A minibinder against an acyl carrier protein

The binder covers a patch of helix and neighbouring loop where exposed hydrophobic side chains lie among acidic ones. This surface belongs to an acyl carrier protein from Actinomycetota, and the binder, an 84-residue miniprotein, meets it with its second and third helices.

Target sequence: MTTSSDLAQRLLELTAEQLSVAPAQLVRDAGLVTDLGLDSLAAIEWGMAIEDAFGLSLPEDALERVSTYGEVEELVHRLARAQG

Starting binder: SKKEKIEEYIKITEYFKELFKEHRRIKKGFEYIYKQLSEKPELPSKDFLKKFSKRLEEYRKNGENVSKEKIDEAMDFLKILLSQ

Computed backbone of the complex, before any changes:
Amino acid sequence: MTTSSDLAQRLLELTAEQLSVAPAQLVRDAGLVTDLGLDSLAAIEWGMAIEDAFGLSLPEDALERVSTYGEVEELVHRLARAQG
Amino acid sequence: SKKEKIEEYIKITEYFKELFKEHRRIKKGFEYIYKQLSEKPELPSKDFLKKFSKRLEEYRKNGENVSKEKIDEAMDFLKILLSQ
């Protein structure tokens, strides 16, 4: 059973790799577009990586409806509890 | 006439969504194009189209489990969209 701090750490490592950013940049208030440079294709690919890594199904356009890394982390936690 | 072109591009995009239904990454790229054309409506950004075309080229070169002929057709369509 995955704990929430384990999920947060796994998401951080995955995201740093997927977006080619330093883990230190992945603070709660980091803007996905403004601070991390997320674009539409990267969001699609990152979303698929999240689904594969956690066995989740993301709602359509889920990563476009959030603005900060903290919001993504909360979304993934919520879905992991609901779908797990 | 512009409306007619968008409607034509929607139908072509639907064709590619079905053509690549078993290649998750390619299918999702065309799902994004479909949404831009049908819901906004507008063409996807040139940046997205260039990056998606480059991704298709990589799949073609790497011998992914997908027809090179289908990928070539898709890249030709993306070139048409880029020319608009």

On the target, L41, I44 and M48 form the hydrophobic part, beside S40. The acids are E45, E51, D52 and E64 in helices, and D39, E60 and D61 in loops. Every structure here is computed, as is every verdict on binding; nothing is measured. Each mutant is made from the running best, initially the starting binder, and compared with it.

1. Adding R24H+Y32F to the binder should make binding much weaker. In the starting design, R24 on helix 2 rests against target M48 and forms salt bridges with E51 and D52, while Y32 hydrogen-bonds to target S40 and packs against S40 and I44. Histidine is shorter and mostly uncharged, and phenylalanine lacks the hydroxyl. The mutant cannot be placed reliably on the target, and either replacement could be responsible.

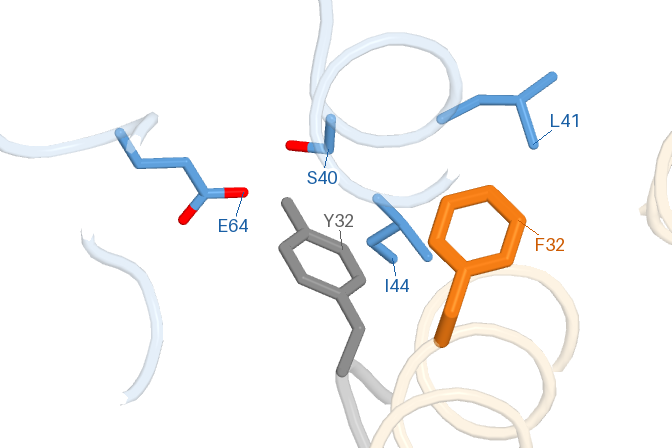
Y32F beside target S40, L41, I44 and E64, with the old side chain gray, the new one orange and target residues blue. In every panel, a dashed line is a polar contact in that particular model; a bond that most other predictions lack is treated as absent in the text.

2. Upon G29Y+K35R, the complex is predicted to form more readily. On helix 2, G29 has no lasting contact, whereas Y29 lies against target L41 and I44 and hydrogen-bonds to E45. Binder K35 pairs with target E60 and D61; R35 packs against them and pairs with E60 and E64. Binder R24 also gains a hydrogen bond to the backbone of target M48, though binder E31 now sits near the like-charged E60. Covering more hydrophobic surface plausibly helps, but this mutant cannot divide the credit. Both replacements enter the running best.

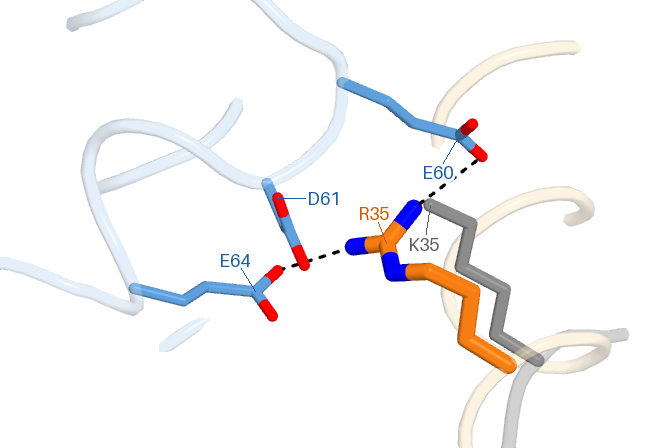
K35R with target E60, D61 and E64.

3. Honestly, the Y32K mutant looks like a step backward in the prediction. Lysine still touches target I44 and makes salt bridges with D61 and E64, but gives up the hydrogen bond and packing at S40. Binder R35 shifts from target E64 to D61, and R24 loses its backbone hydrogen bond. Even on an acidic surface, new charge pairs apparently do not repay the loss of a well-seated tyrosine.

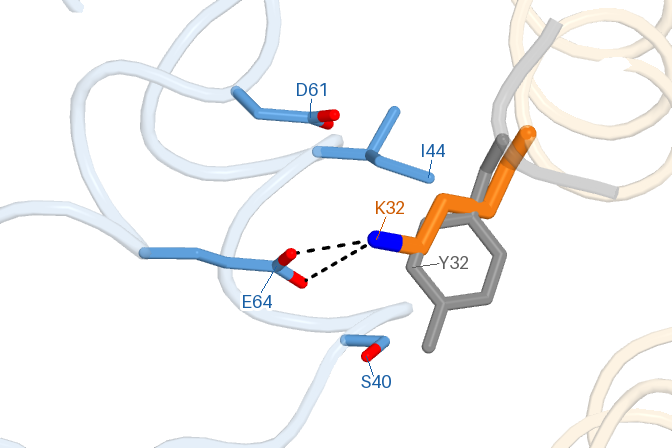
Y32K with target S40, I44, D61 and E64.

4. For the F48V variant, the predicted strength of binding shrinks sharply. Binder F48 projects from helix 3 onto target L41 and I44. Valine is hydrophobic too, but keeps no stable contact, probably because it is too short. Binder K51 now leans on L41 without making up the difference.

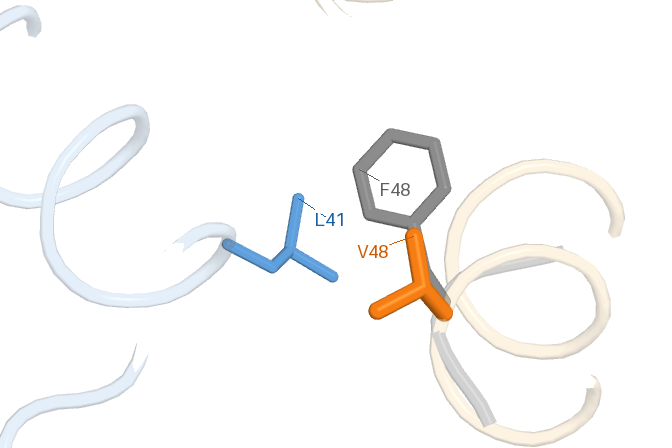
F48V with target L41, the old binder laid onto the new pose.

5. R24K: a worse binder, by prediction. Lysine keeps the positive charge, yet holds on to none of arginine's partners, target M48, E51 and D52. Arginine is longer, and its flat guanidinium group donates hydrogen bonds in several directions, which may let it engage the acids and the backbone together.

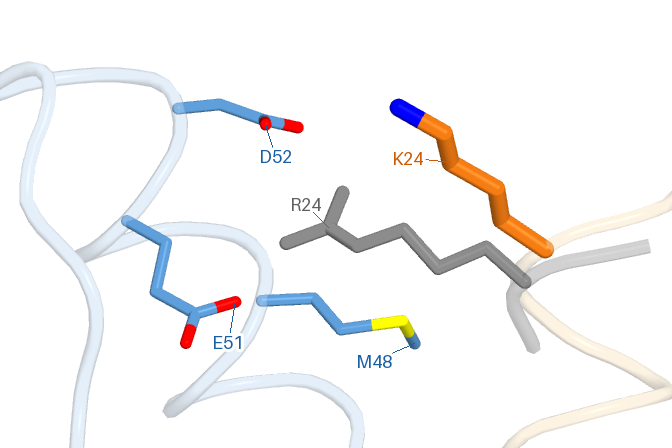
R24K with target M48, E51 and D52.

6. With Y32E+K51W in place, predicted binding falls steeply. Glutamate replaces the ring that lies on target S40, I44 and E64 with a negative charge. On helix 3, tryptophan removes the lysine that pairs with target D39. Both replacements make the binder less complementary to an acidic surface, but no dependable model of the complex emerges to show which matters more.

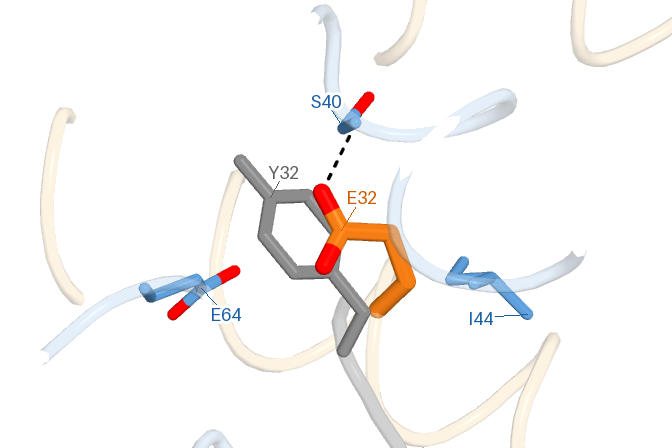
Y32E with target S40, I44 and E64.

7. Adding F48L to the binder should make binding far weaker. Leucine reaches target S40 and L41 but loses phenylalanine's contact with I44. Elsewhere, binder K51 settles against L41 and R35 pairs with target D61. As with valine, the likely trouble is that an aliphatic side chain cannot span L41 and I44 as the broad ring does.

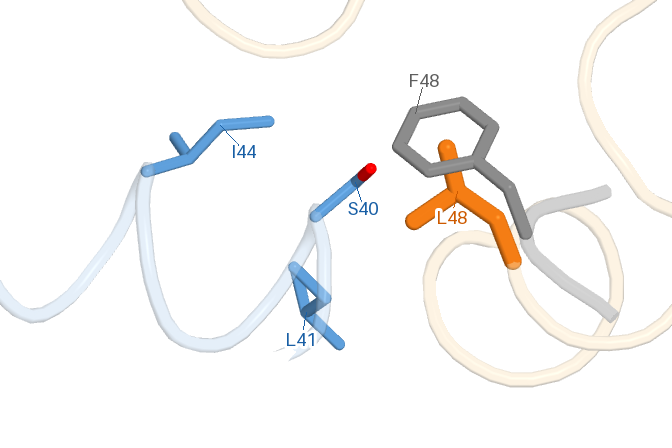
F48L with target S40, L41 and I44.

8. Upon R24Q, the complex is expected to form much less readily. Glutamine still packs against target M48, but the salt bridges to E51 and D52 disappear, along with the backbone hydrogen bond. A neutral amide seems a poor match for this acidic corner. The contacts do not explain why it fares worse than lysine, though lysine at least retains the charge.

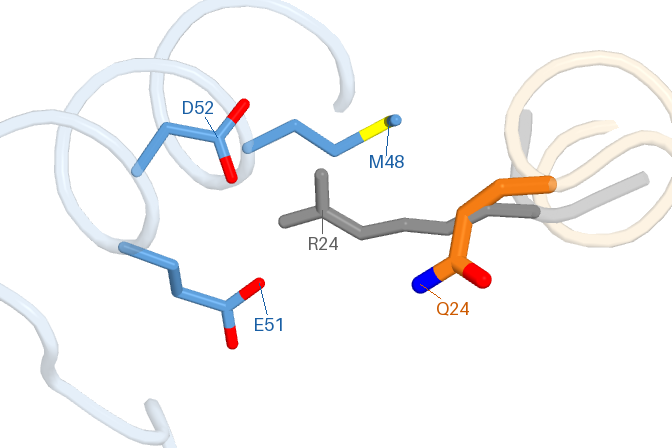
R24Q with target M48, E51 and D52.

9. Honestly, the F48I mutant looks like a long step backward in the model. Isoleucine, like leucine, touches target S40 and L41 and misses I44. Its neighbours take up some of the surface, binder K51 on L41 and binder F52 on L41 and I44, and binder D47 no longer crowds target D39. None of this compensates, which again suggests that the ring's size and shape matter.

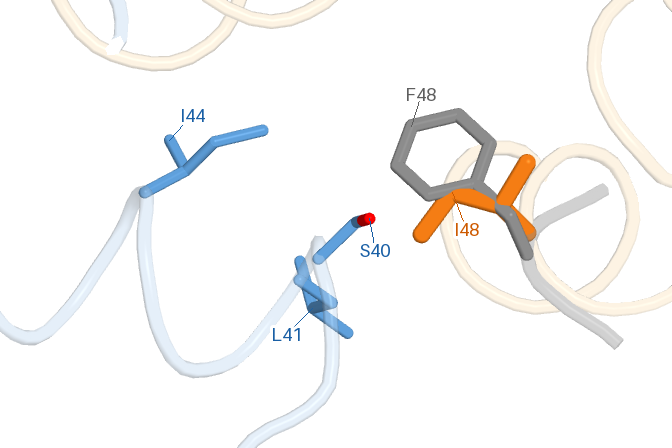
F48I with target S40, L41 and I44.

10. For the E31D+Y32E variant, the computed strength of binding shrinks greatly. Shortening binder E31 takes its charge away from target E60, which in principle is welcome. However, E32 keeps only the packing on target I44, loses S40 and brings an acid close to E64. Binder R35 also loses its salt bridge to E60. Y32E is the likelier culprit, although it is not tested alone.

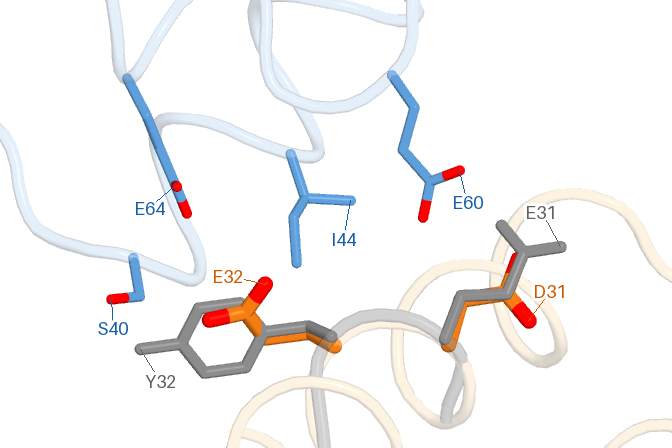
Y32E and E31D with target S40, I44, E60 and E64.

11. R25V+E31D: a worse binder, according to the calculation. On helix 2, R25 packs against target M48 and pairs with E45; valine keeps only the packing. This time D31 stays near target E60, so the repulsion is not relieved. The lost salt bridge is the visible difference, but with paired replacements it cannot be taken as the cause.

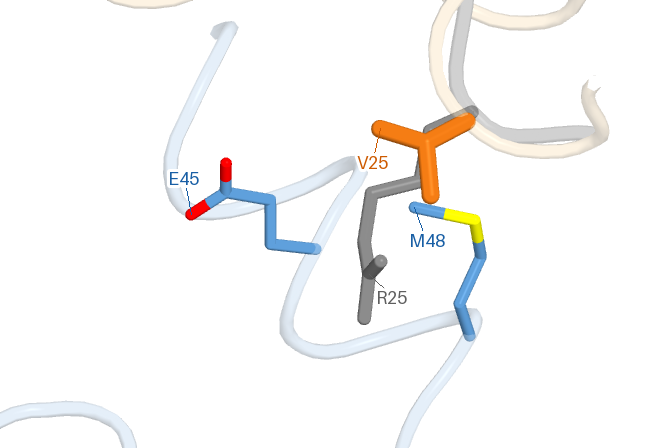
R25V with target E45 and M48.

12. With R35K in place, modelled binding falls. Lysine contacts just target D61, whereas arginine packs along the loop and links E60 to E64. Binder E31 is no longer close to E60, but that does not offset the loss. Because this reverses only one replacement from mutant 2, it shows that arginine contributes when Y29 is present, probably through its longer reach.

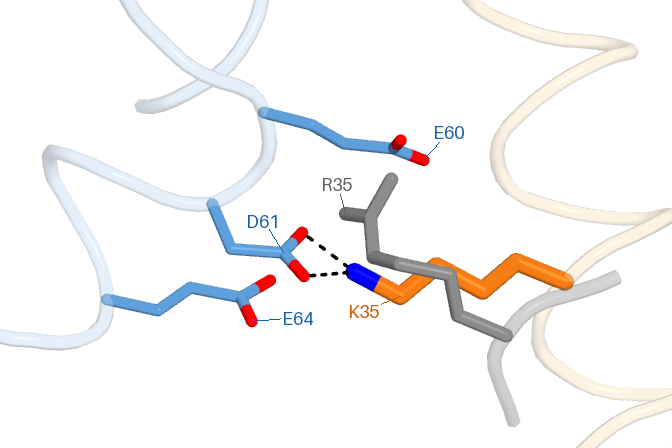
R35K with target E60, D61 and E64.

13. Adding K28E+R55N to the binder should make binding weaker. K28, on helix 2, lays its hydrocarbon stem across target I44 and M48; glutamate keeps only M48. On helix 3, asparagine gives up R55's salt bridge to target E45 and merely grazes L41 and E45. Binder R24 loses its backbone hydrogen bond as well. Both replacements strip positive charge from a face that meets acids, and their effects cannot be separated.

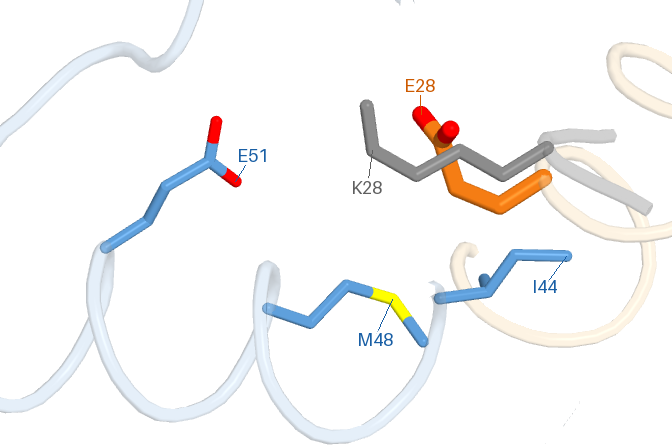
K28E with target I44, M48 and E51.

14. Upon R24H+Y29W, the complex is predicted to form far less readily. Histidine removes the arginine that holds target M48, E51 and D52. Tryptophan puts a bulkier ring over target L41 and I44, without the hydroxyl that suits E45. No trustworthy placement results. Other replacements of R24 are costly on their own, so this says little about tryptophan itself.

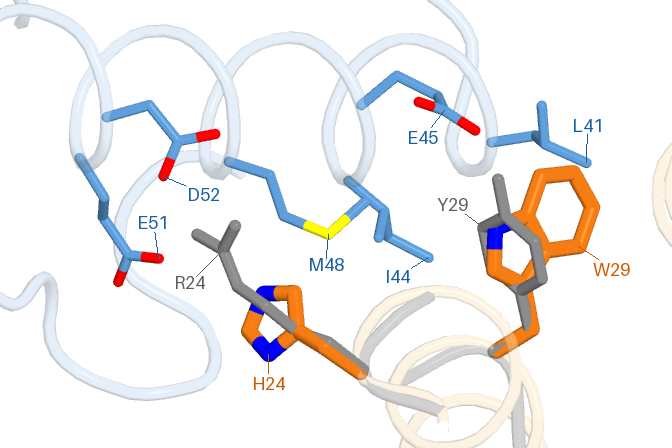
Y29W and R24H with target L41, I44, E45, M48, E51 and D52, the variant laid onto the earlier design's pose.

15. Honestly, the R25P mutant looks like an improvement in the prediction. Like valine, proline keeps the packing on target M48 and drops the salt bridge to E45, so that bridge is evidently dispensable. Binder F48 gains contact with target S40, and R55 with L41. Proline usually strains a helix; here it may subtly reseat the binder, but the contacts do not settle why it helps. R25P joins the running best.

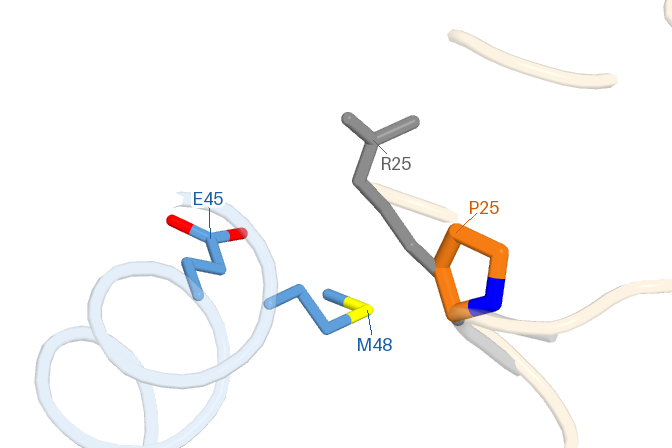
R25P with target E45 and M48.

16. For the Y32S variant, the expected strength of binding shrinks markedly. Serine retains a hydroxyl but only brushes target I44, losing S40 and E64. Binder R55 comes off target L41, while R35 gains a salt bridge to D61. Tyrosine's value seems to lie in a ring that both covers surface and carries the hydroxyl far enough to reach its partner.

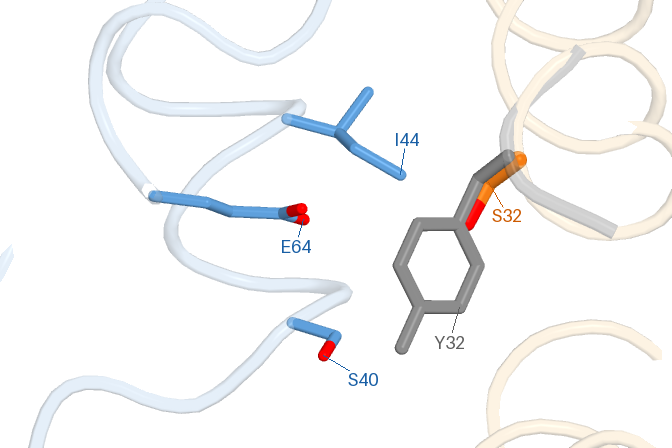
Y32S with target S40, I44 and E64.

17. R24F: a far worse binder, as modelled. A ring might be expected to suit methionine, yet phenylalanine makes only glancing contact with target M48 and cannot pair with E51 or D52. The losses spread: binder K28 leaves target I44, R35 leaves E64 and F48 leaves S40. This suggests that R24 helps position the whole interface.

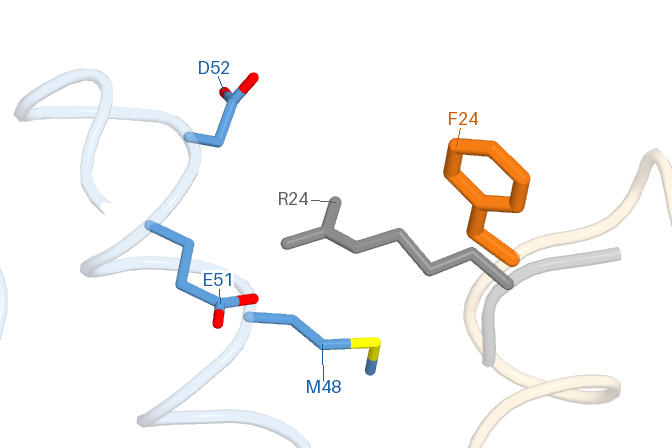
R24F with target M48, E51 and D52.

The best design overall is mutant 15, carrying R25P+G29Y+K35R. It is predicted to bind far better than the starting binder, with a confidently modelled interface.

Final binder: SKKEKIEEYIKITEYFKELFKEHRPIKKYFEYIYRQLSEKPELPSKDFLKKFSKRLEEYRKNGENVSKEKIDEAMDFLKILLSQ

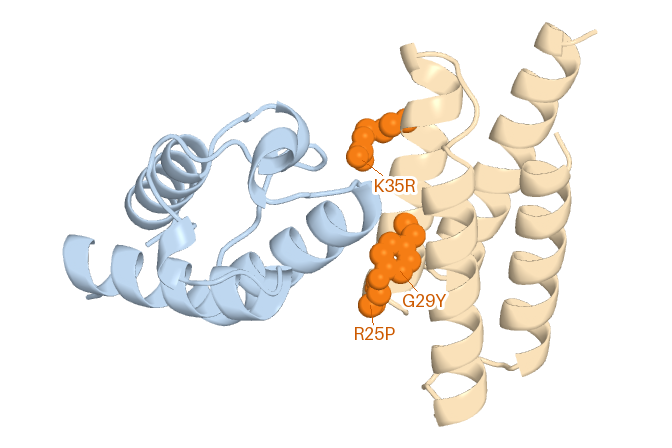
The whole final complex, with the target pale blue, the binder pale orange and side chains that differ from the start as orange spheres.

For this target, the predictions favor aromatic rings over the hydrophobic centre and long, positive side chains around it. The binder needs phenylalanine at 48 to span target L41 and I44, and tyrosine at 32 to cover I44 and hydrogen-bond to S40. Arginine is preferred at 24, against target M48, E51 and D52, and at 35, between E60 and E64. Proline at 25 does best of the residues tried beside target M48. Binder Y29, which covers L41 and I44 and bonds to E45, is worth keeping, as are K28, K51 and R55, though their individual contributions are not isolated.

The predictions argue against smaller aliphatic residues at binder position 48, against trading Y32 for a small or charged side chain, and against neutral residues at 24. Even lysine falls short of arginine at 24 and 35. New acids facing the target appear only in mutants that fare worse, so they are best avoided too.